A nanobody against a Chryseobacterium endonuclease domain-containing protein

The starting design was a 113-residue nanobody with no well-defined seat on its target, an endonuclease domain-containing protein from Chryseobacterium. All structures and effects described here came from computation, not experiment.

Target sequence: MIKKKRKLGILSEVLFWKQVRNRNFHHIDFDKQRIFGNYIVDFYVKSLGLVVEIDGESHDSKQEYDLERAKFLENLGLKIFRITDFDVKQNLSVAMNALENFIIEHWSS

Starting nanobody: QVQLQESGGGLVQAGGSLRLSCAASGNIDSLYLMGWYRQAPGKEREFVAAIGSRGSTNYADSVKGRFTISRDNAKNTVYLQMNSLKPEDTAVYYCASGAPEYWGQGTQVTVSS

Co-folded model of the target and the binder:
């Protein structure tokens, strides 16, 4: 079993999915829970090589795992955009605007 | 479905200007990311410029300071103002939308020396 944050991110994943499902966010096609190697990413955009991660509670014991995961994804050429669970729940429109800016800055890649 | 139609291409001498337009139609209610790519003969298609719904922009280094992307949301149209044109800018220019996923047919820009 390689799922690491099932319970902590469920509501935020639903809230984010409602923003992007059915091409509702800029006609971009988001996939959820895509597998890369031994890792499951929260959301993925194939045409951009973009991963969107909703980060739950941060624990010091996870830092090496998170660094290795990020290196693996970046070595595949993926761009990682991270949103906190709090921002999805409390500042969703701000988080979605930050995602748009990130996409524009990396659209050429 | 989104449909994109470019216009404004043509022949211009070096140092001149052109303004390209891209009109979007179809399911445009959520059409916020638009931009331009170009392809010269024998070369890969390359990024030129992009604009977001809030006016955020990004440009290829080769066109910064010479090209300006803008949008008119009331007309669902994106513009590329091309100034100080060089022969190296000769290409078919494509409007793009999404990530990008939707493409126009292209408009030819030819810059004579």
């Amino acid at each position: 079993m390689i799922k690491k944050k099932r319970k902590l991110g469920i509501l935020s994943e639903v809230l984010f999915w409602k923003q992007v499902r059915n091409r509702n966010f800029h006609h971009i096609d988001f996939d959820k829970q895509r597998i890369f190697g031994n890792y499951i990413v929260d959301f993925y955009v194939k045409s951009l090589g973009l991963v969107v991660e909703i980060d739950g509670e941060s624990h010091d014991s996870k830092q090496e795992y998170d660094l290795e995961r990020a290196k693996f994804l970046e070595n595949l050429g993926l761009k990682i955009f991270r949103i906190t669970d709090f921002d999805v729940k409390q500042n969703l429109s701000v988080a979605m605007n930050a995602l748009e800016n990130f996409i524009i800055e990396h659209w050429s890649s | 479905q989104v449909q994109l139609q470019e216009s404004g291409g043509g022949l211009v001498q070096a140092g001149g200007s052109l303004r390209l337009s891209c009109a979007a139609s179809g399911n445009i209610d959520s059409l916020y990311l638009m931009g331009w790519y170009r392809q010269a003969p024998g070369k890969e298609r390359e990024f030129v410029a992009a604009i977001g719904s809030r006016g955020s922009t990004n440009y290829a280094d080769s066109v910064k300071g010479r090209f300006t992307i803008s949008r008119d949301n009331a007309k669902n149209t994106v513009y590329l103002q091309m100034n100080s044109l060089k022969p190296e800018d000769t290409a078919v220019y494509y409007c793009a939308s999404g990530a990008p996923e939707y493409w126009g047919q292209g408009t030819q820009v030819t810059v004579s020396s």

Residues are numbered sequentially along each chain, not by an antibody scheme. Every mutation was made in the nanobody, on the running best.

Leucine 33 to isoleucine, in CDR1, was evaluated for its effect on binding, and the prediction was favorable. The nanobody now had a definite pose, with Ile33 against the target's His26, Glu100, Ile103, Ile104 and Trp107 and its backbone hydrogen-bonded to His26. Branching close to the backbone may suit this largely hydrophobic patch. The candidate became the running best.

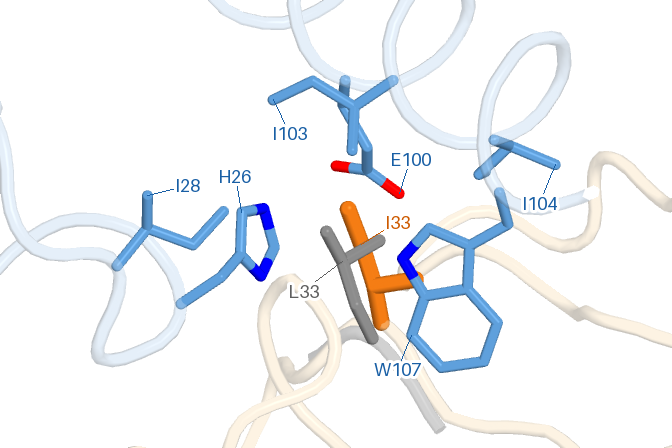
Leucine 33 to isoleucine near target His26, Ile103, Ile104 and Trp107, with the old side chain gray, the new one orange and target residues blue. These views use one predicted model apiece and draw its polar contacts as dashes; the text follows the consensus of the predictions, so the two can differ.

The glycine 35 to tryptophan variant was predicted to bind far less tightly than the running best. Gly35, in CDR1, had just grazed the target's Trp107. A second indole probably had no room there, and the pose became uncertain.

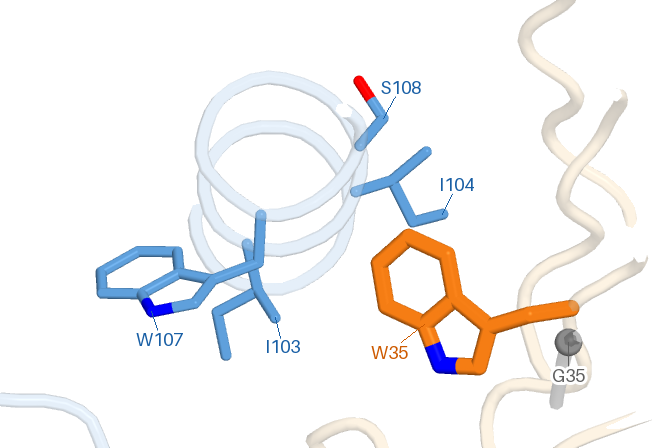
Glycine 35 to tryptophan, with target Ile103, Ile104 and Trp107.

Our calculations indicated that serine 56 to alanine with asparagine 58 to serine strongly disfavored complex formation. In CDR2, Ser56 had hydrogen-bonded to the target's Asn101, and Asn58 to the backbone of its Ile104. No reliable pose remained. Losing these polar anchors may explain that, though neither mutation can be singled out.

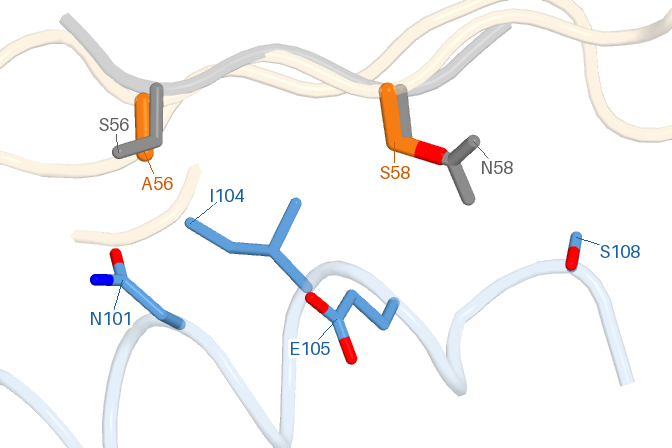
Serine 56 to alanine and asparagine 58 to serine, with target Asn101 and Ile104.

As for glutamate 101 to lysine, it was predicted to bind worse. This CDR3 glutamate had formed a salt bridge with the target's Arg23. Reversing the charge presumably turned attraction into repulsion, and the nanobody could no longer be placed with confidence.

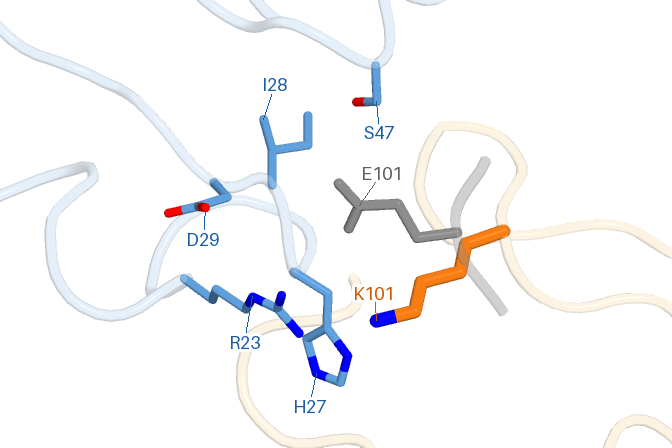
Glutamate 101 to lysine, with target Arg23, Asp29 and Ser47.

Alanine 99 to tryptophan with proline 100 to tyrosine was evaluated next, and the computed call was strongly unfavorable. In CDR3, Ala99 had rested on the target's Ile28 and Leu48, and Pro100 on its Trp107. The pair of aromatics left no settled pose, perhaps because together they overfilled the space.

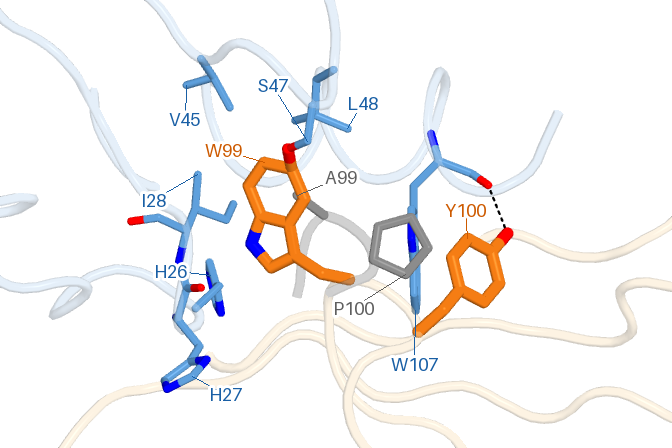
Alanine 99 to tryptophan and proline 100 to tyrosine, with target Ile28, Leu48 and Trp107.

The proline 100 to tryptophan variant was expected to bind less tightly than the running best. Again the pose dissolved. Proline offers a compact ring to the target's Trp107 while restraining the loop, and a large aromatic probably could not do both.

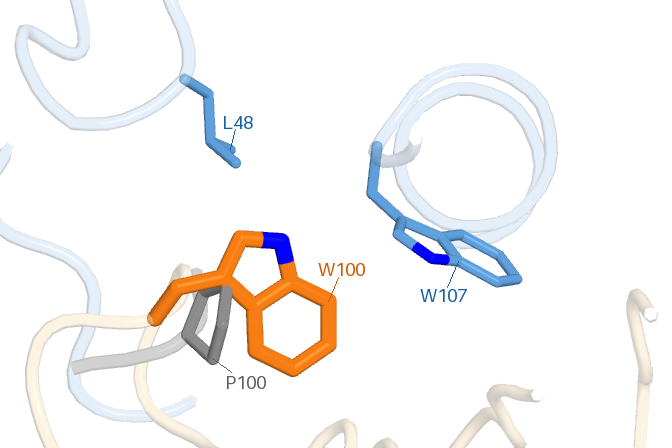
Proline 100 to tryptophan, with target Leu48 and Trp107.

Calculations indicated that serine 97 to valine, in CDR3, disfavored complex formation. Either residue only brushed the target's Trp107. That tryptophan gained a hydrogen bond from the nanobody's Tyr37 but lost packing from Ala96 and a backbone hydrogen bond from Gly98, suggesting that valine shifted the loop without adding useful contact.

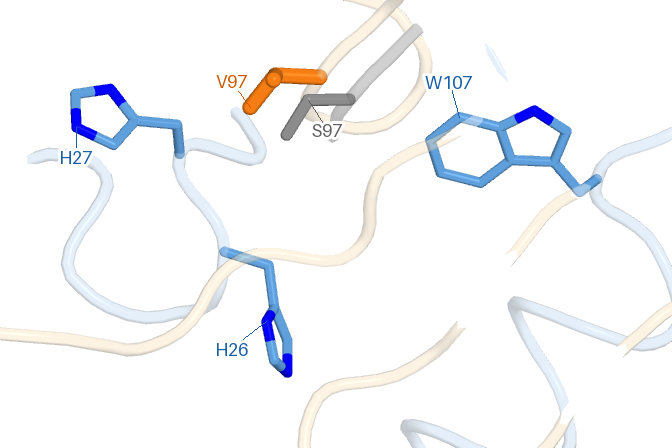
Serine 97 to valine, with target His26, His27 and Trp107.

With alanine 96 to leucine and alanine 99 to leucine together, predicted binding was much worse. Ala96 had lain against the target's Trp107, and Ala99 against its Ile28 and Leu48. Leucine suits such partners chemically, so the loss of a defined pose more likely reflected excess size at one or both positions.

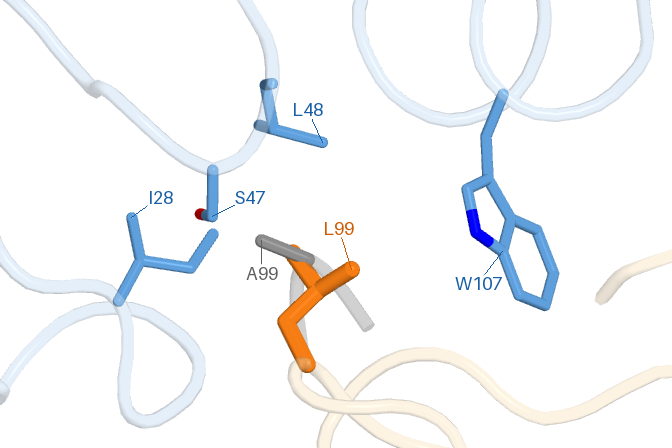
Alanine 99 to leucine, with target Ile28, Leu48 and Trp107.

Serine 56 to leucine with alanine 99 to glycine was evaluated, and the predicted effect was favorable. Leu56 exchanged the hydrogen bond to the target's Asn101 for packing against Asn101 and Ile104, while Gly99 only skimmed the surface alanine had rested on. The nanobody's Ala96 and Gly98 lost their contacts with Trp107, but its Arg54 gained a salt bridge to the target's Glu100 and hydrogen bonds to Asn101 and the Asn97 backbone. The pair may have let CDR2 settle onto this helix, though the credit cannot be divided. Both mutations were carried forward.

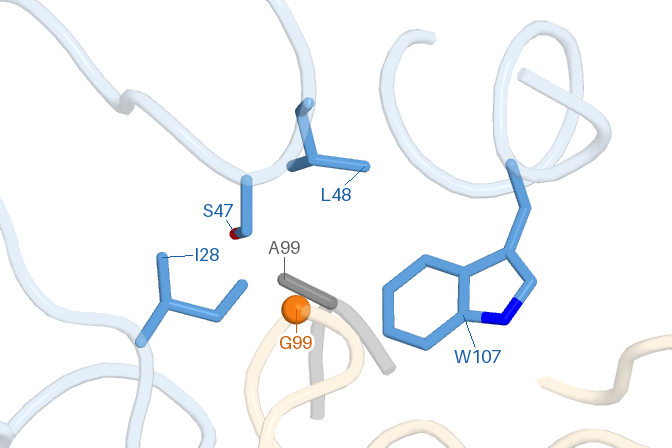
Alanine 99 to glycine, with target Ile28, Ser47, Leu48 and Trp107.

The tyrosine 32 to glycine variant was predicted to bind far more tightly than the running best. Tyr32, in CDR1, had leaned on the target's His26 and His27, whereas glycine hardly reached His26. The nanobody's Tyr102 also left His27, but its Ser30 backbone gained a hydrogen bond to that histidine. The ring had probably kept CDR1 from its best fit, and this candidate became the running best.

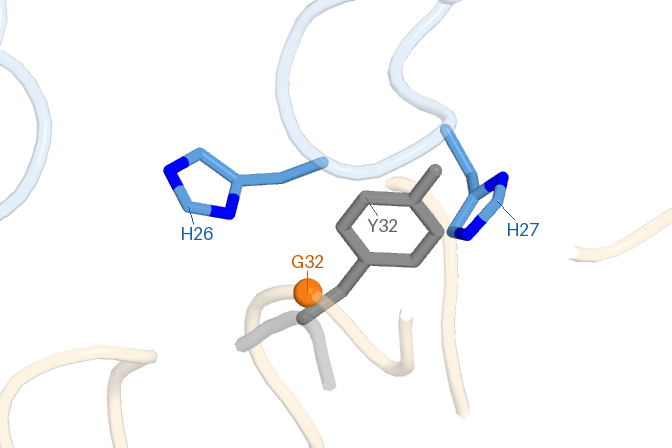
Tyrosine 32 to glycine, with target His26 and His27.

Calculations indicated that glycine 32 to asparagine disfavored complex formation. Asn32 packed against the target's His26, the nanobody's Asn27 backbone and Tyr102 engaged His27, and Tyr37 hydrogen-bonded to Trp107. However, His27 lost the Ser30 backbone bond and packing from the nanobody's Val2. As with tyrosine, a side chain here seemed to interfere with the loop's fit.

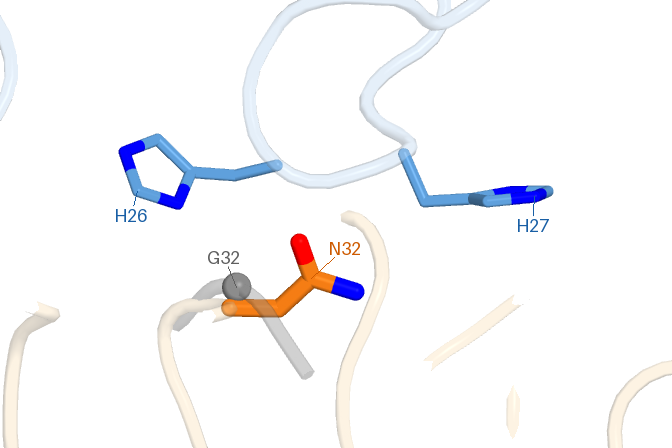
Glycine 32 to asparagine, with target His26 and His27.

For alanine 50 to leucine, in CDR2, the prediction was much worse binding. Leucine kept alanine's contact with the target's Trp107 and added Ile104. The nanobody's Tyr37 gained its bond to Trp107, and its Glu101 moved away from the like-charged target Asp29. Yet Ile33 lost Trp107 and Ser30 lost its bond to His27, as though the extra bulk had levered the interface out of register.

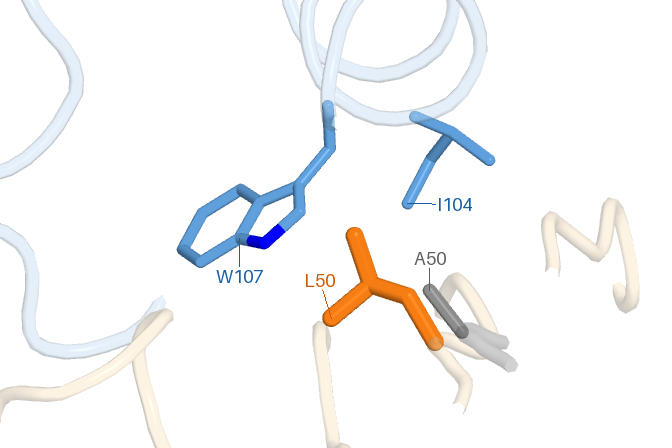
Alanine 50 to leucine, with target Ile104 and Trp107.

Serine 30 to lysine was evaluated, and the computed call was neutral. The hydrogen bond to the target's His27 persisted, as one might expect of a bond made by the backbone. Serine was retained.

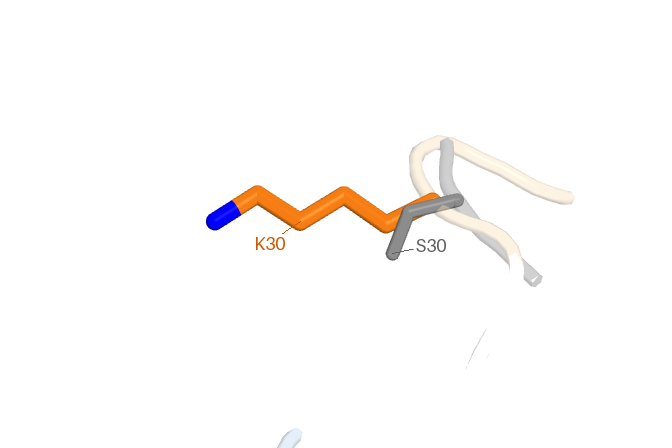
Serine 30 to lysine, with no target residue close enough to be drawn.

The arginine 54 to serine variant was expected to bind less tightly than the running best. Arginine had reached from CDR2 to pack against the target's Asn97, hydrogen-bond to Asn97 and Asn101, and pair with Glu100. Serine, short and uncharged, kept only a glancing contact with Glu100.

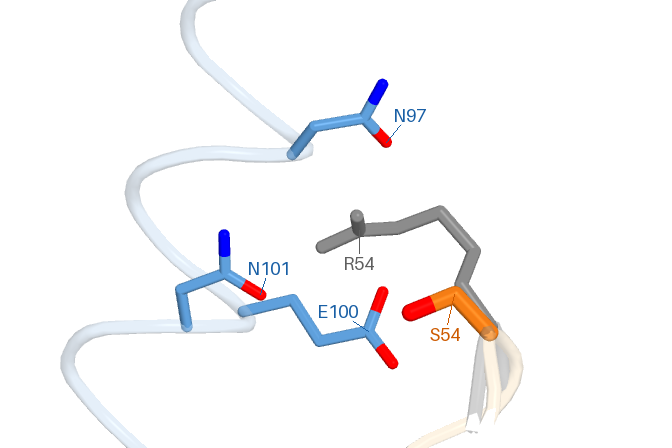
Arginine 54 to serine, with target Asn97, Glu100 and Asn101.

Calculations indicated that arginine 54 to threonine with threonine 57 to glutamine disfavored complex formation. Thr54 likewise scarcely met the target's Glu100, and position 57 stayed at the fringe of its Ile104 with either residue. Given the serine result, losing arginine was the likelier cause.

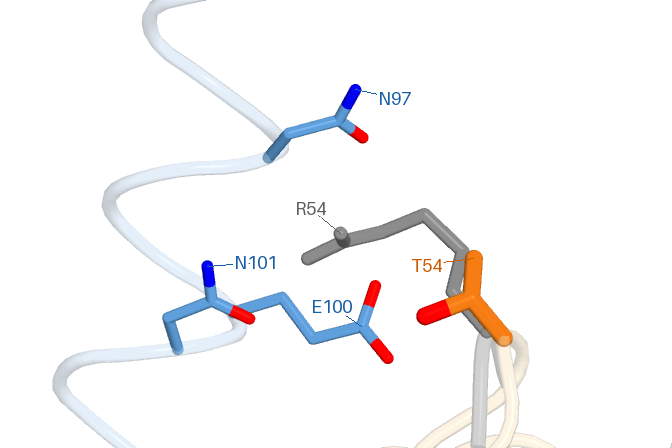
Arginine 54 to threonine, with target Asn97, Glu100 and Asn101.

As for returning isoleucine 33 to leucine, it was predicted to bind worse. In this background leucine held a pose and packed against the same target residues, and the nanobody's Tyr37 gained a hydrogen bond to Trp107, but the backbone bond from position 33 to His26 disappeared. Isoleucine's advantage may therefore lie in how it positions the main chain.

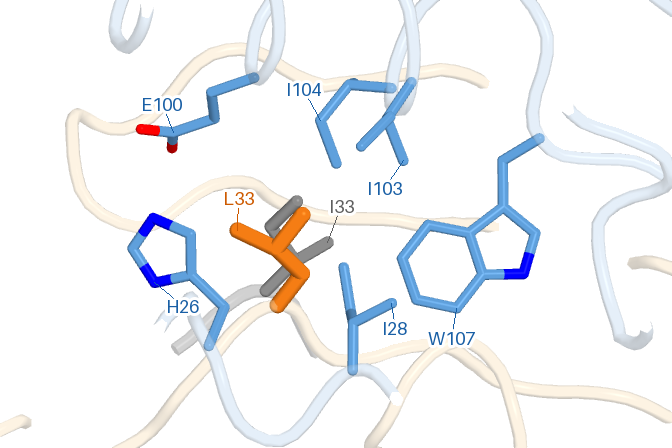
Isoleucine 33 to leucine, with target His26, Ile103, Ile104 and Trp107.

The best design overall combined Gly32, Ile33, Leu56 and Gly99. It had a confidently modelled interface and was predicted to bind far better than the start.

Final nanobody: QVQLQESGGGLVQAGGSLRLSCAASGNIDSLGIMGWYRQAPGKEREFVAAIGSRGLTNYADSVKGRFTISRDNAKNTVYLQMNSLKPEDTAVYYCASGGPEYWGQGTQVTVSS

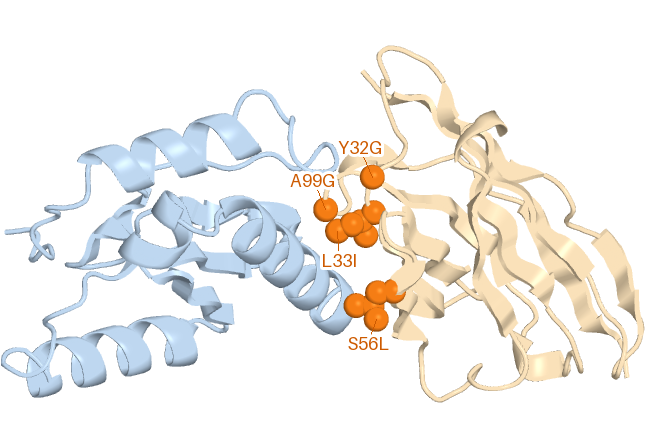
The whole final complex, target pale blue and nanobody pale orange, with side chains that differ from the start as orange spheres.

The predictions favor a binder that fits closely around the target's Ile103, Ile104 and Trp107. On the nanobody, that means isoleucine at 33, compact residues at Gly35, Ala50 and Pro100, and framework Tyr37 and Phe47 against the tryptophan. Glycine at 32 appears to let the CDR1 backbone reach the target's His27, while the side chain at 30 seems to matter little. Leu56 and Gly99 are supported as a pair.

At the polar edges, the predictions favor a long, positive Arg54 facing the target's Asn97, Glu100 and Asn101, and an acidic Glu101 facing its Arg23. The nanobody's Ser53, Asn58 and Tyr102 add hydrogen bonds to the target's Glu100, Ile104 backbone and Arg23, respectively. They argue against shortening Arg54, reversing the charge at 101, or adding bulk at 32, 35, 50 or CDR3 positions 96 to 100. Nor is every new contact a gain: the hydrogen bond from Tyr37 to the target's Trp107 was gained only by candidates predicted to bind worse.